# Interface mutations in an antibody Fv against a STAS/SEC14 domain-containing protein

The helical site on this STAS/SEC14 domain-containing protein posed a problem of mixed chemistry. Its hydrophobic side chains lay among glutamates, glutamines and an arginine, which are costly to bury without polar partners.

Target sequence: MPHTLINSFGKPYLITEWDEANQWLYNRWMGLLSTENVIQGAVEGLNLMQQTGATAILNDNREVTGSWNQANEYLAQEWMPRAVALGLRRFAHVLAPGIFAQMSAEQLHVHVGSQFEMQLFNDLDTARQWLQAARLATSA

Starting Fv: VH: QVQLVQSGAEVKKPGASVKVSCKAFGYISTSLSLHWVRQAPGQGLEWVGWIIPLVGVINYAQKFQGRVTMTRDTSISTAYMELSRLRSDDTAVYYCARPDPKNKHAEIWGQGTMVTVSS VL: DIQMTQSPSSVSASVGDRVTIACRASESIIKLVNWYQQRPGKAPQLLIYAASNLQSGVPSRFSGSGSGTDFTLTINSLQPEDFATYYCQQDLSFPYTFGGGTKLEIK

Co-folded model of the target and the binder:
């Protein structure tokens, strides 16, 4: 079942769902995100990882505008260690078109190090193919 | 070197409210969580909830939902936990704790605040 | 809520002894268990996170193991400063919950 988070203006800013066929969480973010929105959505992502056992996330920012760089300390210091402990192995990030959102993603990517594999993509299909290829490798 | 210093002991009557403060000294990050944990005398530890001070995102244990309010004033590096409609079984030491921004997985704890609820 | 059952509730031991403390979760918590030490009158102090990772500054005589529902804390060659109360804690799901504690006393 999709989970929808709504901002203070009554508009959805995150729709997240378990993709059972592909065995990943699909996060579709949209709009101008506040730091609060990003952190609340990341917390929901951990809850869903716990519930589903997901080891992969497809994080879709194509509809995002503006910067979310102020969330990156929380994401690096608290979210990443918990996601790894819950079993996260791969994080595919589909970039927003705006330079500020792209800078936010690049700053986050720096903090990953060797904790899990994170890759940045310009389109959703390439991101899906990367996650699908990784799933085949672990099934062997 | 970061320290968390909590407000002093409090004695309250049943039905009252208490507000415990937790002030940070030294480098802190307001984008990381701050947790409240309590311990009744002679008993184990019980998680109450957390707040992310920068944005006010909260998570309370269901047991305390409706009675606890966690707030902060980032201008003075202080977090607060308020517990209302106090009962005798709320008697406990209340601790604040947070991750160390400079050492992944490390934790910094306050000294604890004894709250006694008696008639 | 996930219940954490800790055993024994107390143990008497001598300096130099090896002690093992058990913790059982009411459902799988993967490896999301922390171990804390609490000395009388002091705040708890993290020893081990994610079942087996030693916190910085914690002596190597402490170790943790386990996954799923069954976890252990082991202290090799007890030292006088190790006499304290030990708690396990799950941090998989809210509310985070603690075991009932194990008081380690000098014999």
């Amino acid at each position: 079942m999709p989970h929808t988070l709504i901002n203070s203006f009554g508009k959805p800013y995150l729709i997240t769902e378990w993709d059972e066929a592909n065995q990943w969480l699909y996060n579709r973010w949209m709009g101008l995100l506040s730091t609060e929105n990003v952190i609340q959505g990341a917390v929901e992502g951990l809850n869903l990882m716990q519930q589903t056992g997901a080891t992969a996330i497809l994080n879709d920012n194509r509809e995002v505008t503006g910067s979310w760089n102020q969330a990156n300390e929380y994401l690096a210091q608290e979210w990443m260690p918990r996601a790894v402990a819950l079993g996260l192995r791969r994080f595919a990030h589909v970039l927003a078109p705006g330079i500020f959102a792209q800078m936010s993603a690049e700053q986050l990517h720096v903090h990953v190090g060797s904790q899990f594999e994170m890759q940045l993509f310009n389109d959703l299909d390439t991101a899906r193919q990367w996650l699908q290829a990784a799933r085949l490798a672990t099934s062997a | 070197q970061v320290q968390l210093v909590q407000s002093g002991a409090e004695v309250k009557k049943p039905g009252a409210s208490v507000k415990v403060s937790c002030k940070a000294f030294g480098y802190i990050s307001t984008s990381l969580s701050l947790h409240w944990v309590r311990q009744a005398p002679g008993q184990g530890l019980e998680w109450v909830g957390w707040i992310i001070p920068l944005v006010g995102v909260i998570n309370y244990a269901q047991k305390f939902q409706g009675r606890v309010t966690m707030t902060r004033d980032t201008s003075i590096s202080t977090a607060y936990m308020e517990l209302s409609r106090l009962r005798s079984d709320d008697t406990a030491v209340y601790y604040c704790a947070r991750p160390d921004p400079k050492n992944k997985h490390a934790e910094i704890w306050g000294q604890g605040t004894m709250v006694t609820v008696s008639s | 809520d996930i219940q954490m059952t800790q055993s024994p509730s107390s143990v008497s031991a001598s300096v130099g002894d090896r002690v093992t403390i058990a913790c059982r979760a009411s459902e799988s918590i993967i490896k999301l268990v922390n171990w804390y030490q609490q000395r009388p009158g002091k705040a708890p102090q993290l020893l081990i996170y994610a079942a087996s990772n030693l916190q910085s500054g914690v002596p190597s005589r402490f170790s943790g193991s386990g996954s799923g529902t069954d976890f252990t804390l082991t202290i090799n060659s007890l030292q006088p400063e190790d006499f304290a109360t030990y708690y396990c804690q799950q941090d998989l799901s809210f509310p985070y919950t603690f075991g009932g504690g194990t008081k380690l006393e000098i014999k």

All structures were computed, and every binding outcome was a prediction drawn from the modelled interface, not a measurement. Numbering is sequential along each chain; H: and L: mark the binder's heavy and light chains, and target residues have no prefix.

Initially, CDR-H1 hydrogen-bonded to Glu73 and Glu78, CDR-H2 covered Ile39, Val43 and Tyr74, and L:Asp91 formed a salt bridge with Arg82. Each mutant was built from and compared with the reference, the best design so far.

## H:V57Y + H:K104S

This mutant was predicted to bind less avidly than the reference. H:Val57 had packed against Glu36 and Gln40, while H:Lys104 had touched Pro81 and hydrogen-bonded to Gln115. The mutant could not be placed reliably, leaving the cause unresolved.

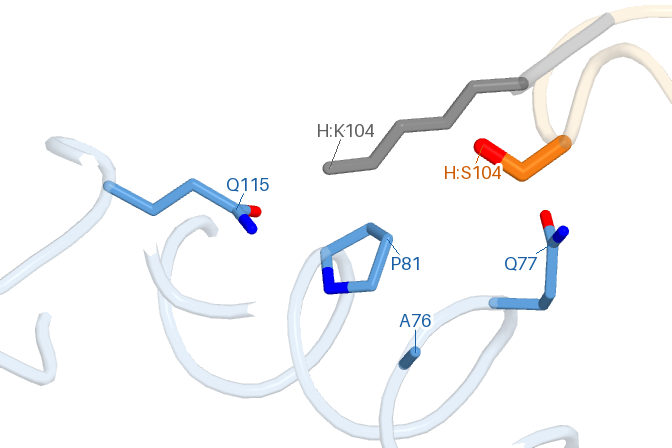
H:K104S near Gln77, Pro81 and Gln115, with the old side chain gray, the new one orange and target residues blue. These views use one predicted model apiece and draw its polar contacts as dashes; the text goes by what most predictions agree on, which may be fewer bonds.

## H:S33D + H:L54T

As a result of these mutations, much predicted affinity was lost. H:Ser33 had hydrogen-bonded to Glu78 through backbone and side chain, whereas H:Leu54 had only grazed Thr35 and Gln70. No dependable pose emerged, but aspartate would plausibly repel Glu78.

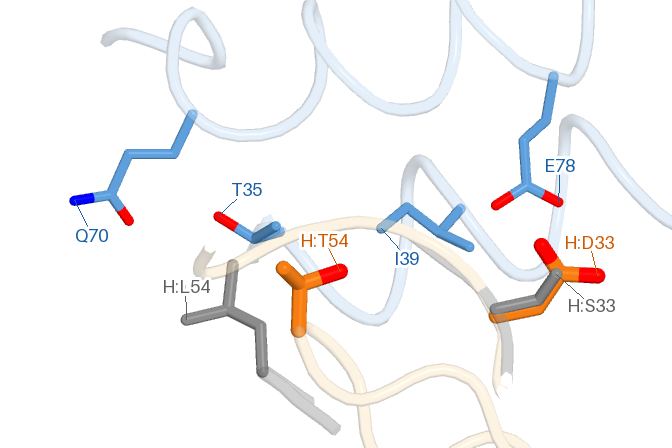
H:S33D + H:L54T overlaid on the reference pose, with Thr35, Gln70 and Glu78.

## H:L32H + H:S33N + H:P99K

The model indicated that these mutations greatly weakened the interface. H:Leu32 had lain against Glu73, Gln77 and Glu78, and both H:Ser33 and, marginally, H:Pro99 had met Glu78. Crowding around that glutamate was conceivable, although the new arrangement was uncertain.

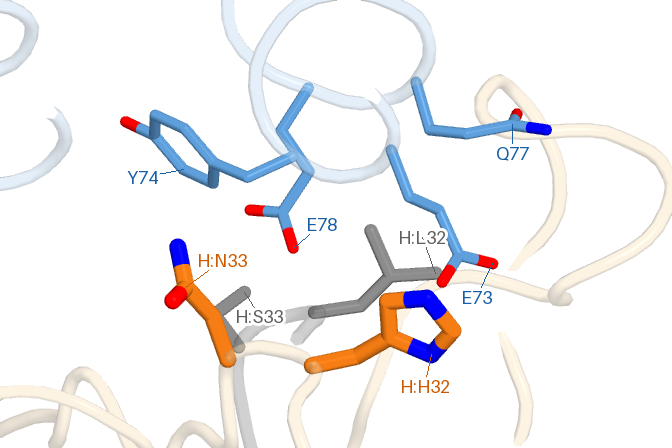
H:L32H + H:S33N overlaid on the reference pose, with Glu73, Gln77 and Glu78.

## H:L32K + H:K104Q

With this pair, the modelled complex seemed far more loosely bound. It had no reliable geometry. Despite the nearby glutamates, lysine may have replaced the packing of H:Leu32 poorly, though changing H:Lys104 beside Pro81 and Gln115 could also have mattered.

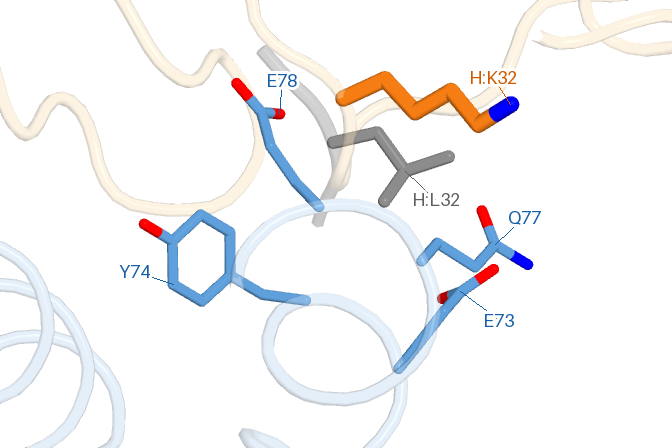
H:L32K with Glu73, Tyr74, Gln77 and Glu78.

## H:S33F + H:K104L

The model's output for this pair was severely impaired binding. No trustworthy pose was found. Phenylalanine lacked the hydroxyl that had bonded to Glu78 and was probably too bulky, while leucine could not reproduce lysine's hydrogen bond to Gln115.

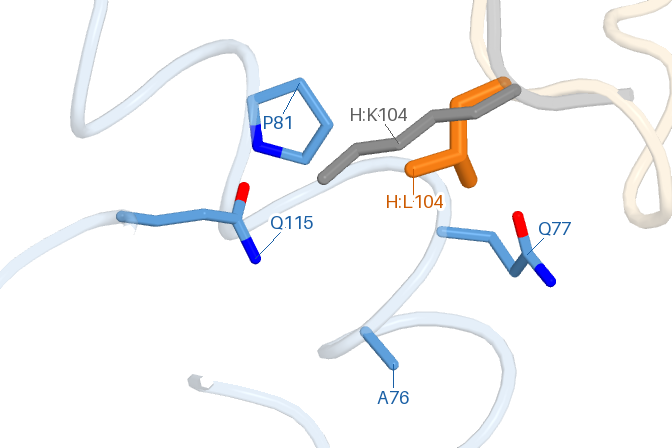
H:K104L overlaid on the reference pose, with Gln77, Pro81 and Gln115.

## L:I30M + L:S93I

For this mutant, binding was expected to be much stronger than the reference's. Glancing contacts became packing, of L:Met30 against Ala85 and L:Ile93 against Gln50. L:Leu32 also gained Arg82, and L:Leu92 gained Leu86. This broader nonpolar coverage apparently outweighed losing the H:Lys104 contacts and the L:Leu92 backbone hydrogen bond to Arg82. Both mutations were carried forward.

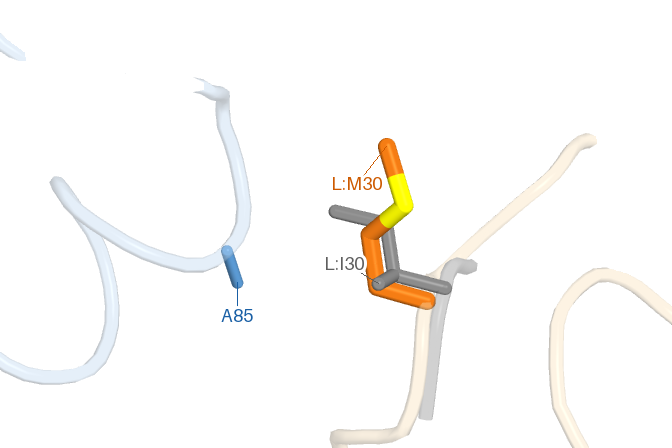
L:I30M beside Ala85, with the old binder overlaid on the new pose.

## H:L54G + L:I93S

This mutant was predicted to bind far less avidly than the reference. H:Gly54 gave up leucine's faint contact with Thr35 and Gln70, L:Ser93 scarcely reached Gln50, and H:Ser31 lost its bond to Glu73. Gains in CDR-H3 seemingly could not offset trimming two hydrophobic side chains.

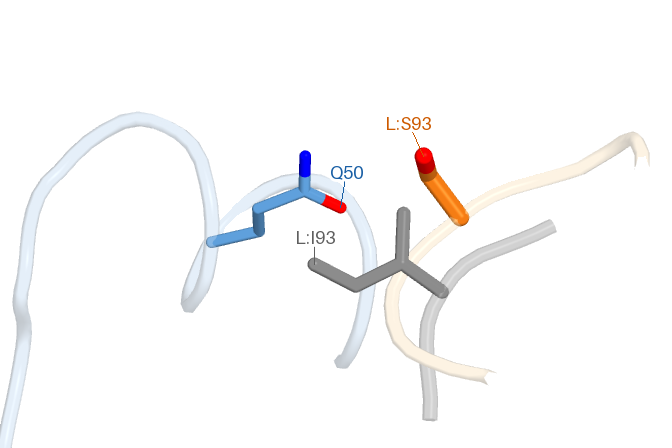
L:I93S beside Gln50.

## H:S31K + H:G56N

These mutations resulted in a large loss of computed affinity. H:Lys31 rested against Glu73 without serine's hydrogen bond, and H:Asn56 brushed Glu36, where glycine had made no steady contact. The missing bond may have gone uncompensated in this setting.

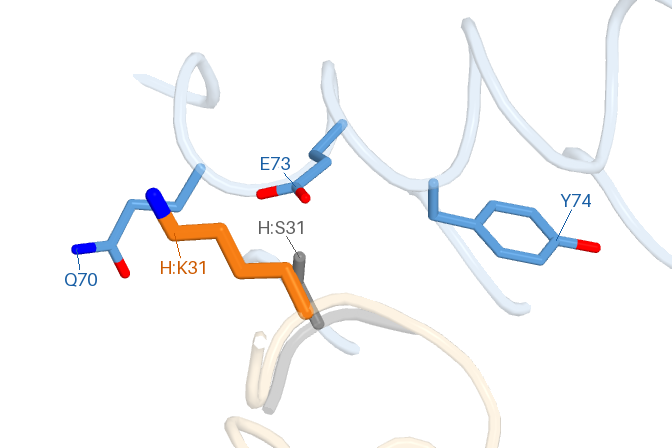
H:S31K with Gln70, Glu73 and Tyr74.

## H:V57Y + L:F94V

The model indicated that this pair left interface strength essentially intact, and the reference was retained. H:Tyr57 added Gln40 to valine's contacts with Glu36 and Ile39, and L:Ile93 reached Leu46. L:Val94 lost phenylalanine's slight touch on Val43, so small changes may have cancelled.

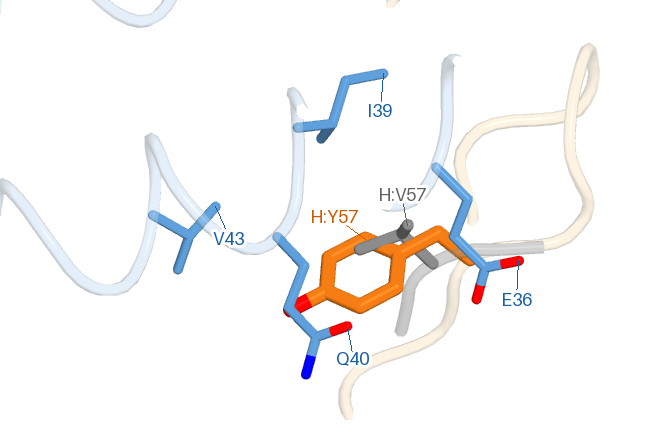
H:V57Y with Glu36, Ile39, Gln40 and Val43.

## H:I52Y + H:V57K + L:I93T

With these mutations, the modelled complex seemed much more loosely bound. H:Ile52 had covered Ile39 and Tyr74, H:Val57 had met Glu36 and Ile39, and L:Ile93 had met Gln50. Replacing these aliphatic groups with more polar ones probably disrupted packing, but no reliable pose showed how.

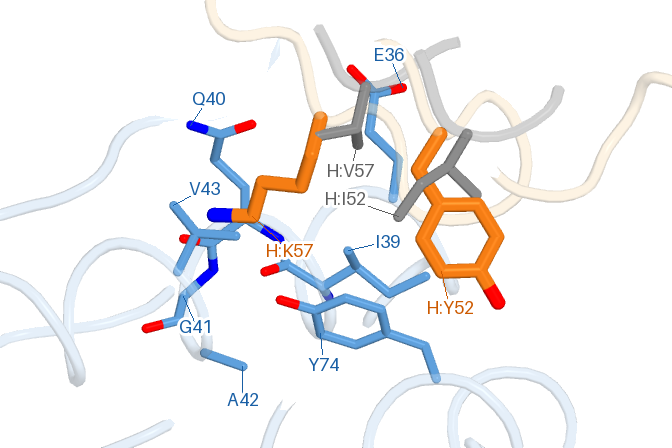
H:I52Y + H:V57K overlaid on the reference pose, with Glu36, Ile39 and Tyr74.

## H:G56N + L:I29G

Modelling of this pair returned improved binding, and it became the reference. Neither position had touched the target steadily; now H:Asn56 grazed Glu36 and L:Gly29 grazed Ala85. L:Lys31 also settled against Ala85, perhaps because glycine let CDR-L1 adjust.

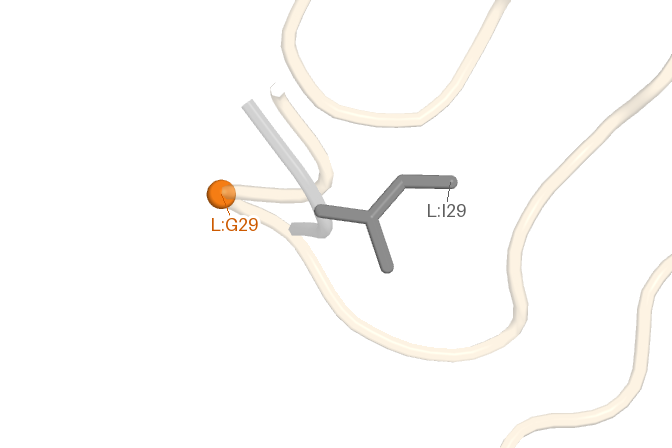
L:I29G, with no target residue near enough to be drawn.

## H:L32N + L:F94W

For this mutant, binding was expected to be far weaker than the reference's. H:Asn32 traded leucine's packing for hydrogen bonds to Gln77 and Glu78. The loop made other new contacts, but H:Ser29 and H:Ser31 lost their bonds to Glu73. L:Trp94 lacked phenylalanine's light contacts with Val43 and Asn47. The new polar bonds apparently did not repay these losses.

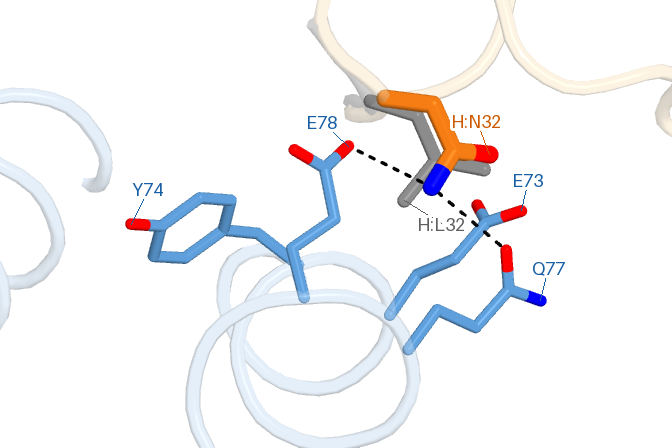
H:L32N with Glu73, Tyr74, Gln77 and Glu78.

## H:L54T + H:V55K + L:L32D

This mutant was predicted to bind much less avidly than the reference. H:Thr54 made no steady contact, and H:Lys55 only skimmed Thr35 and Glu36, where valine had packed. L:Asp32 kept Ala85 but lost Arg82, forming no salt bridge. Complementary charges seemed poor substitutes for nonpolar fit.

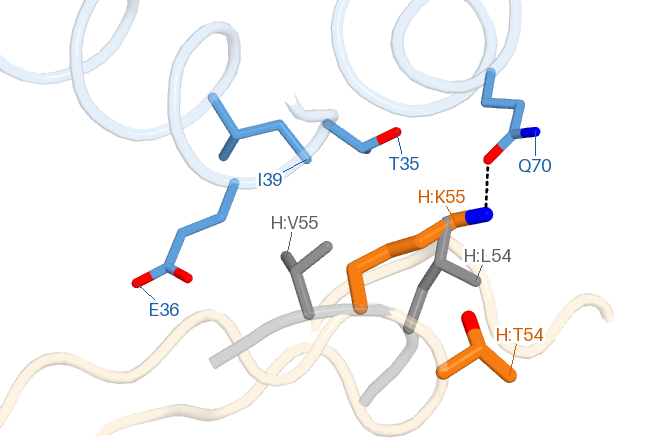
H:V55K + H:L54T with Thr35, Glu36, Ile39 and Gln70.

## H:S31K + H:S33G + H:L54F

As a result of these mutations, predicted affinity was gained, and all three were kept. H:Phe54 packed against Thr35 and Gln70, which leucine had merely grazed. H:Gly33 preserved the backbone bond to Glu78, and H:Lys31 lay along Glu73 while hydrogen-bonding to Gln70. H:Trp50, L:Ile93 and L:Phe94 gained packing against Tyr74, Leu86 and Val43, respectively. The Gln70 bond, absent from the earlier H:S31K mutant, suggested that lysine's value depended on its neighbours.

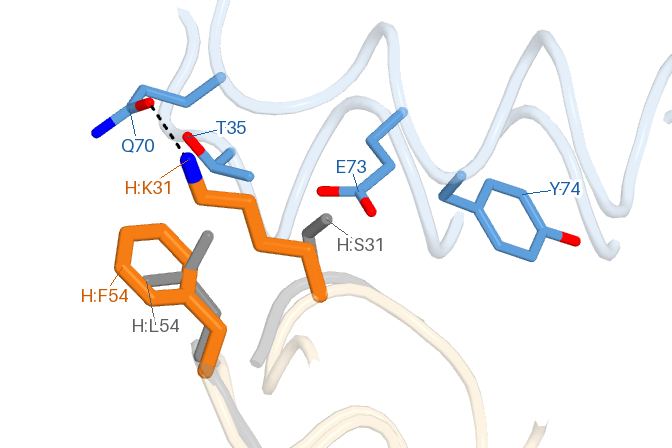
H:S31K + H:L54F with Thr35, Gln70, Glu73 and Tyr74.

## H:I52L + H:I58T + L:L92I

According to the model, these mutations weakened the interface. H:Leu52 retained Ile39 and Tyr74, H:Thr58 stayed out of contact, and L:Ile92 added Ala85. H:Lys31 exchanged its Gln70 bond for a Glu73 salt bridge, and H:Phe54 reached Ile39. However, H:Leu32 lost Glu73 and H:Trp50 lost Val43, suggesting a poorer heavy-chain fit.

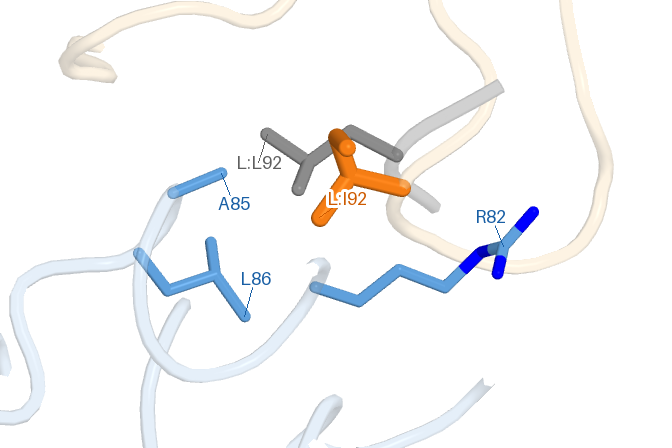
L:L92I with Arg82, Ala85 and Leu86.

## H:F54P + H:N59L + L:L92R

With these mutations, the computed complex appeared far more loosely bound. Its pose was uncertain. Proline removed the ring covering Thr35 and Gln70, and arginine introduced a potentially repulsive charge where L:Leu92 had met Arg82 and Leu86. H:Asn59 had only brushed Val43.

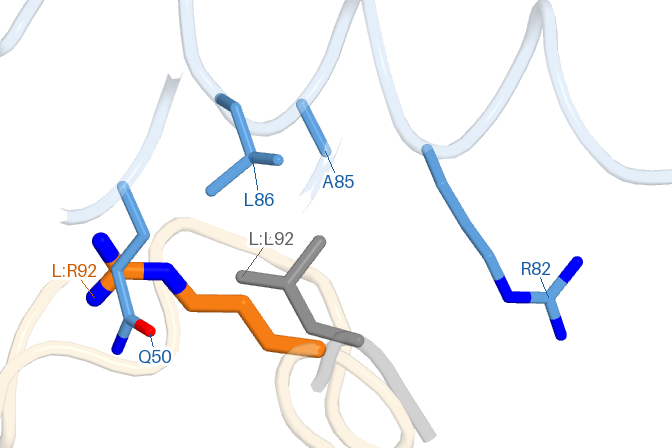
L:L92R overlaid on the reference pose, with Gln50, Arg82 and Leu86.

## L:L92I + L:Y96N

The model's output for this pair was essentially unaltered binding, and the reference stood. L:Ile92 added Ala85 to its contacts with Arg82 and Leu86, while L:Asn96 lost tyrosine's hydrogen bond to Arg82. That bond may have been minor, or offset by the extra packing.

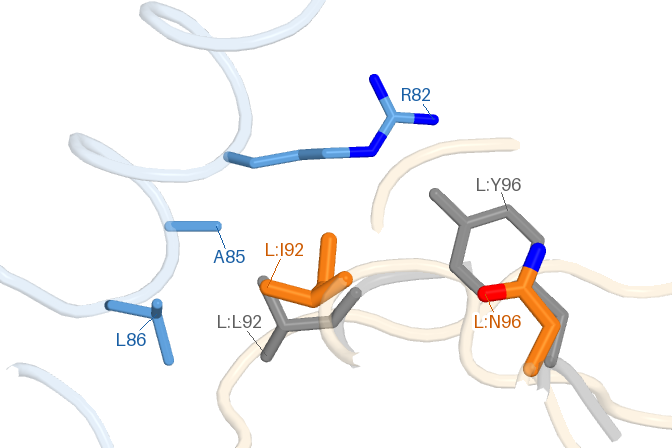
L:L92I + L:Y96N with Arg82, Ala85 and Leu86.

## Final design and preferences of the site

The best design combined H:S31K + H:S33G + H:L54F + H:G56N + L:I29G + L:I30M + L:S93I. Its interface was confidently modelled, and it was predicted to bind far more strongly than the starting Fv.

Final Fv: VH: QVQLVQSGAEVKKPGASVKVSCKAFGYISTKLGLHWVRQAPGQGLEWVGWIIPFVNVINYAQKFQGRVTMTRDTSISTAYMELSRLRSDDTAVYYCARPDPKNKHAEIWGQGTMVTVSS VL: DIQMTQSPSSVSASVGDRVTIACRASESGMKLVNWYQQRPGKAPQLLIYAASNLQSGVPSRFSGSGSGTDFTLTINSLQPEDFATYYCQQDLIFPYTFGGGTKLEIK

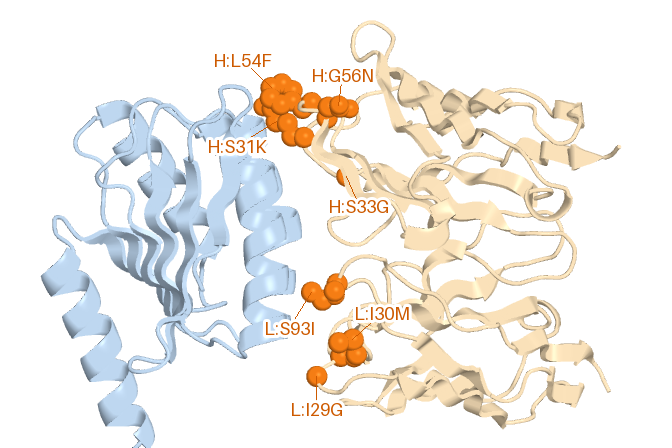
The final complex, with the target pale blue, the binder pale orange and side chains differing from the start as orange spheres.

Because mutations always came in groups, preferences at individual positions remained inferences. The predictions favored broad nonpolar packing around persistent polar anchors, notably the H:33 backbone on Glu78 and L:Asp91 on Arg82. In the heavy chain, that meant leucine at H:32, glycine or serine at H:33, and phenylalanine at H:54, with H:Trp50, H:Ile52, H:Val55 and H:Val57 covering Tyr74 and the helix from Thr35 to Val43. In the light chain, they favored hydrophobic side chains at L:30, L:32, L:92 and L:93, against Gln50, Arg82, Ala85 and Leu86.

The predictions argued against enlarging H:33, shrinking H:54 or L:93, and placing polar or charged groups at the packing positions H:32, H:55, L:32 and L:92, even where an opposite charge lay nearby.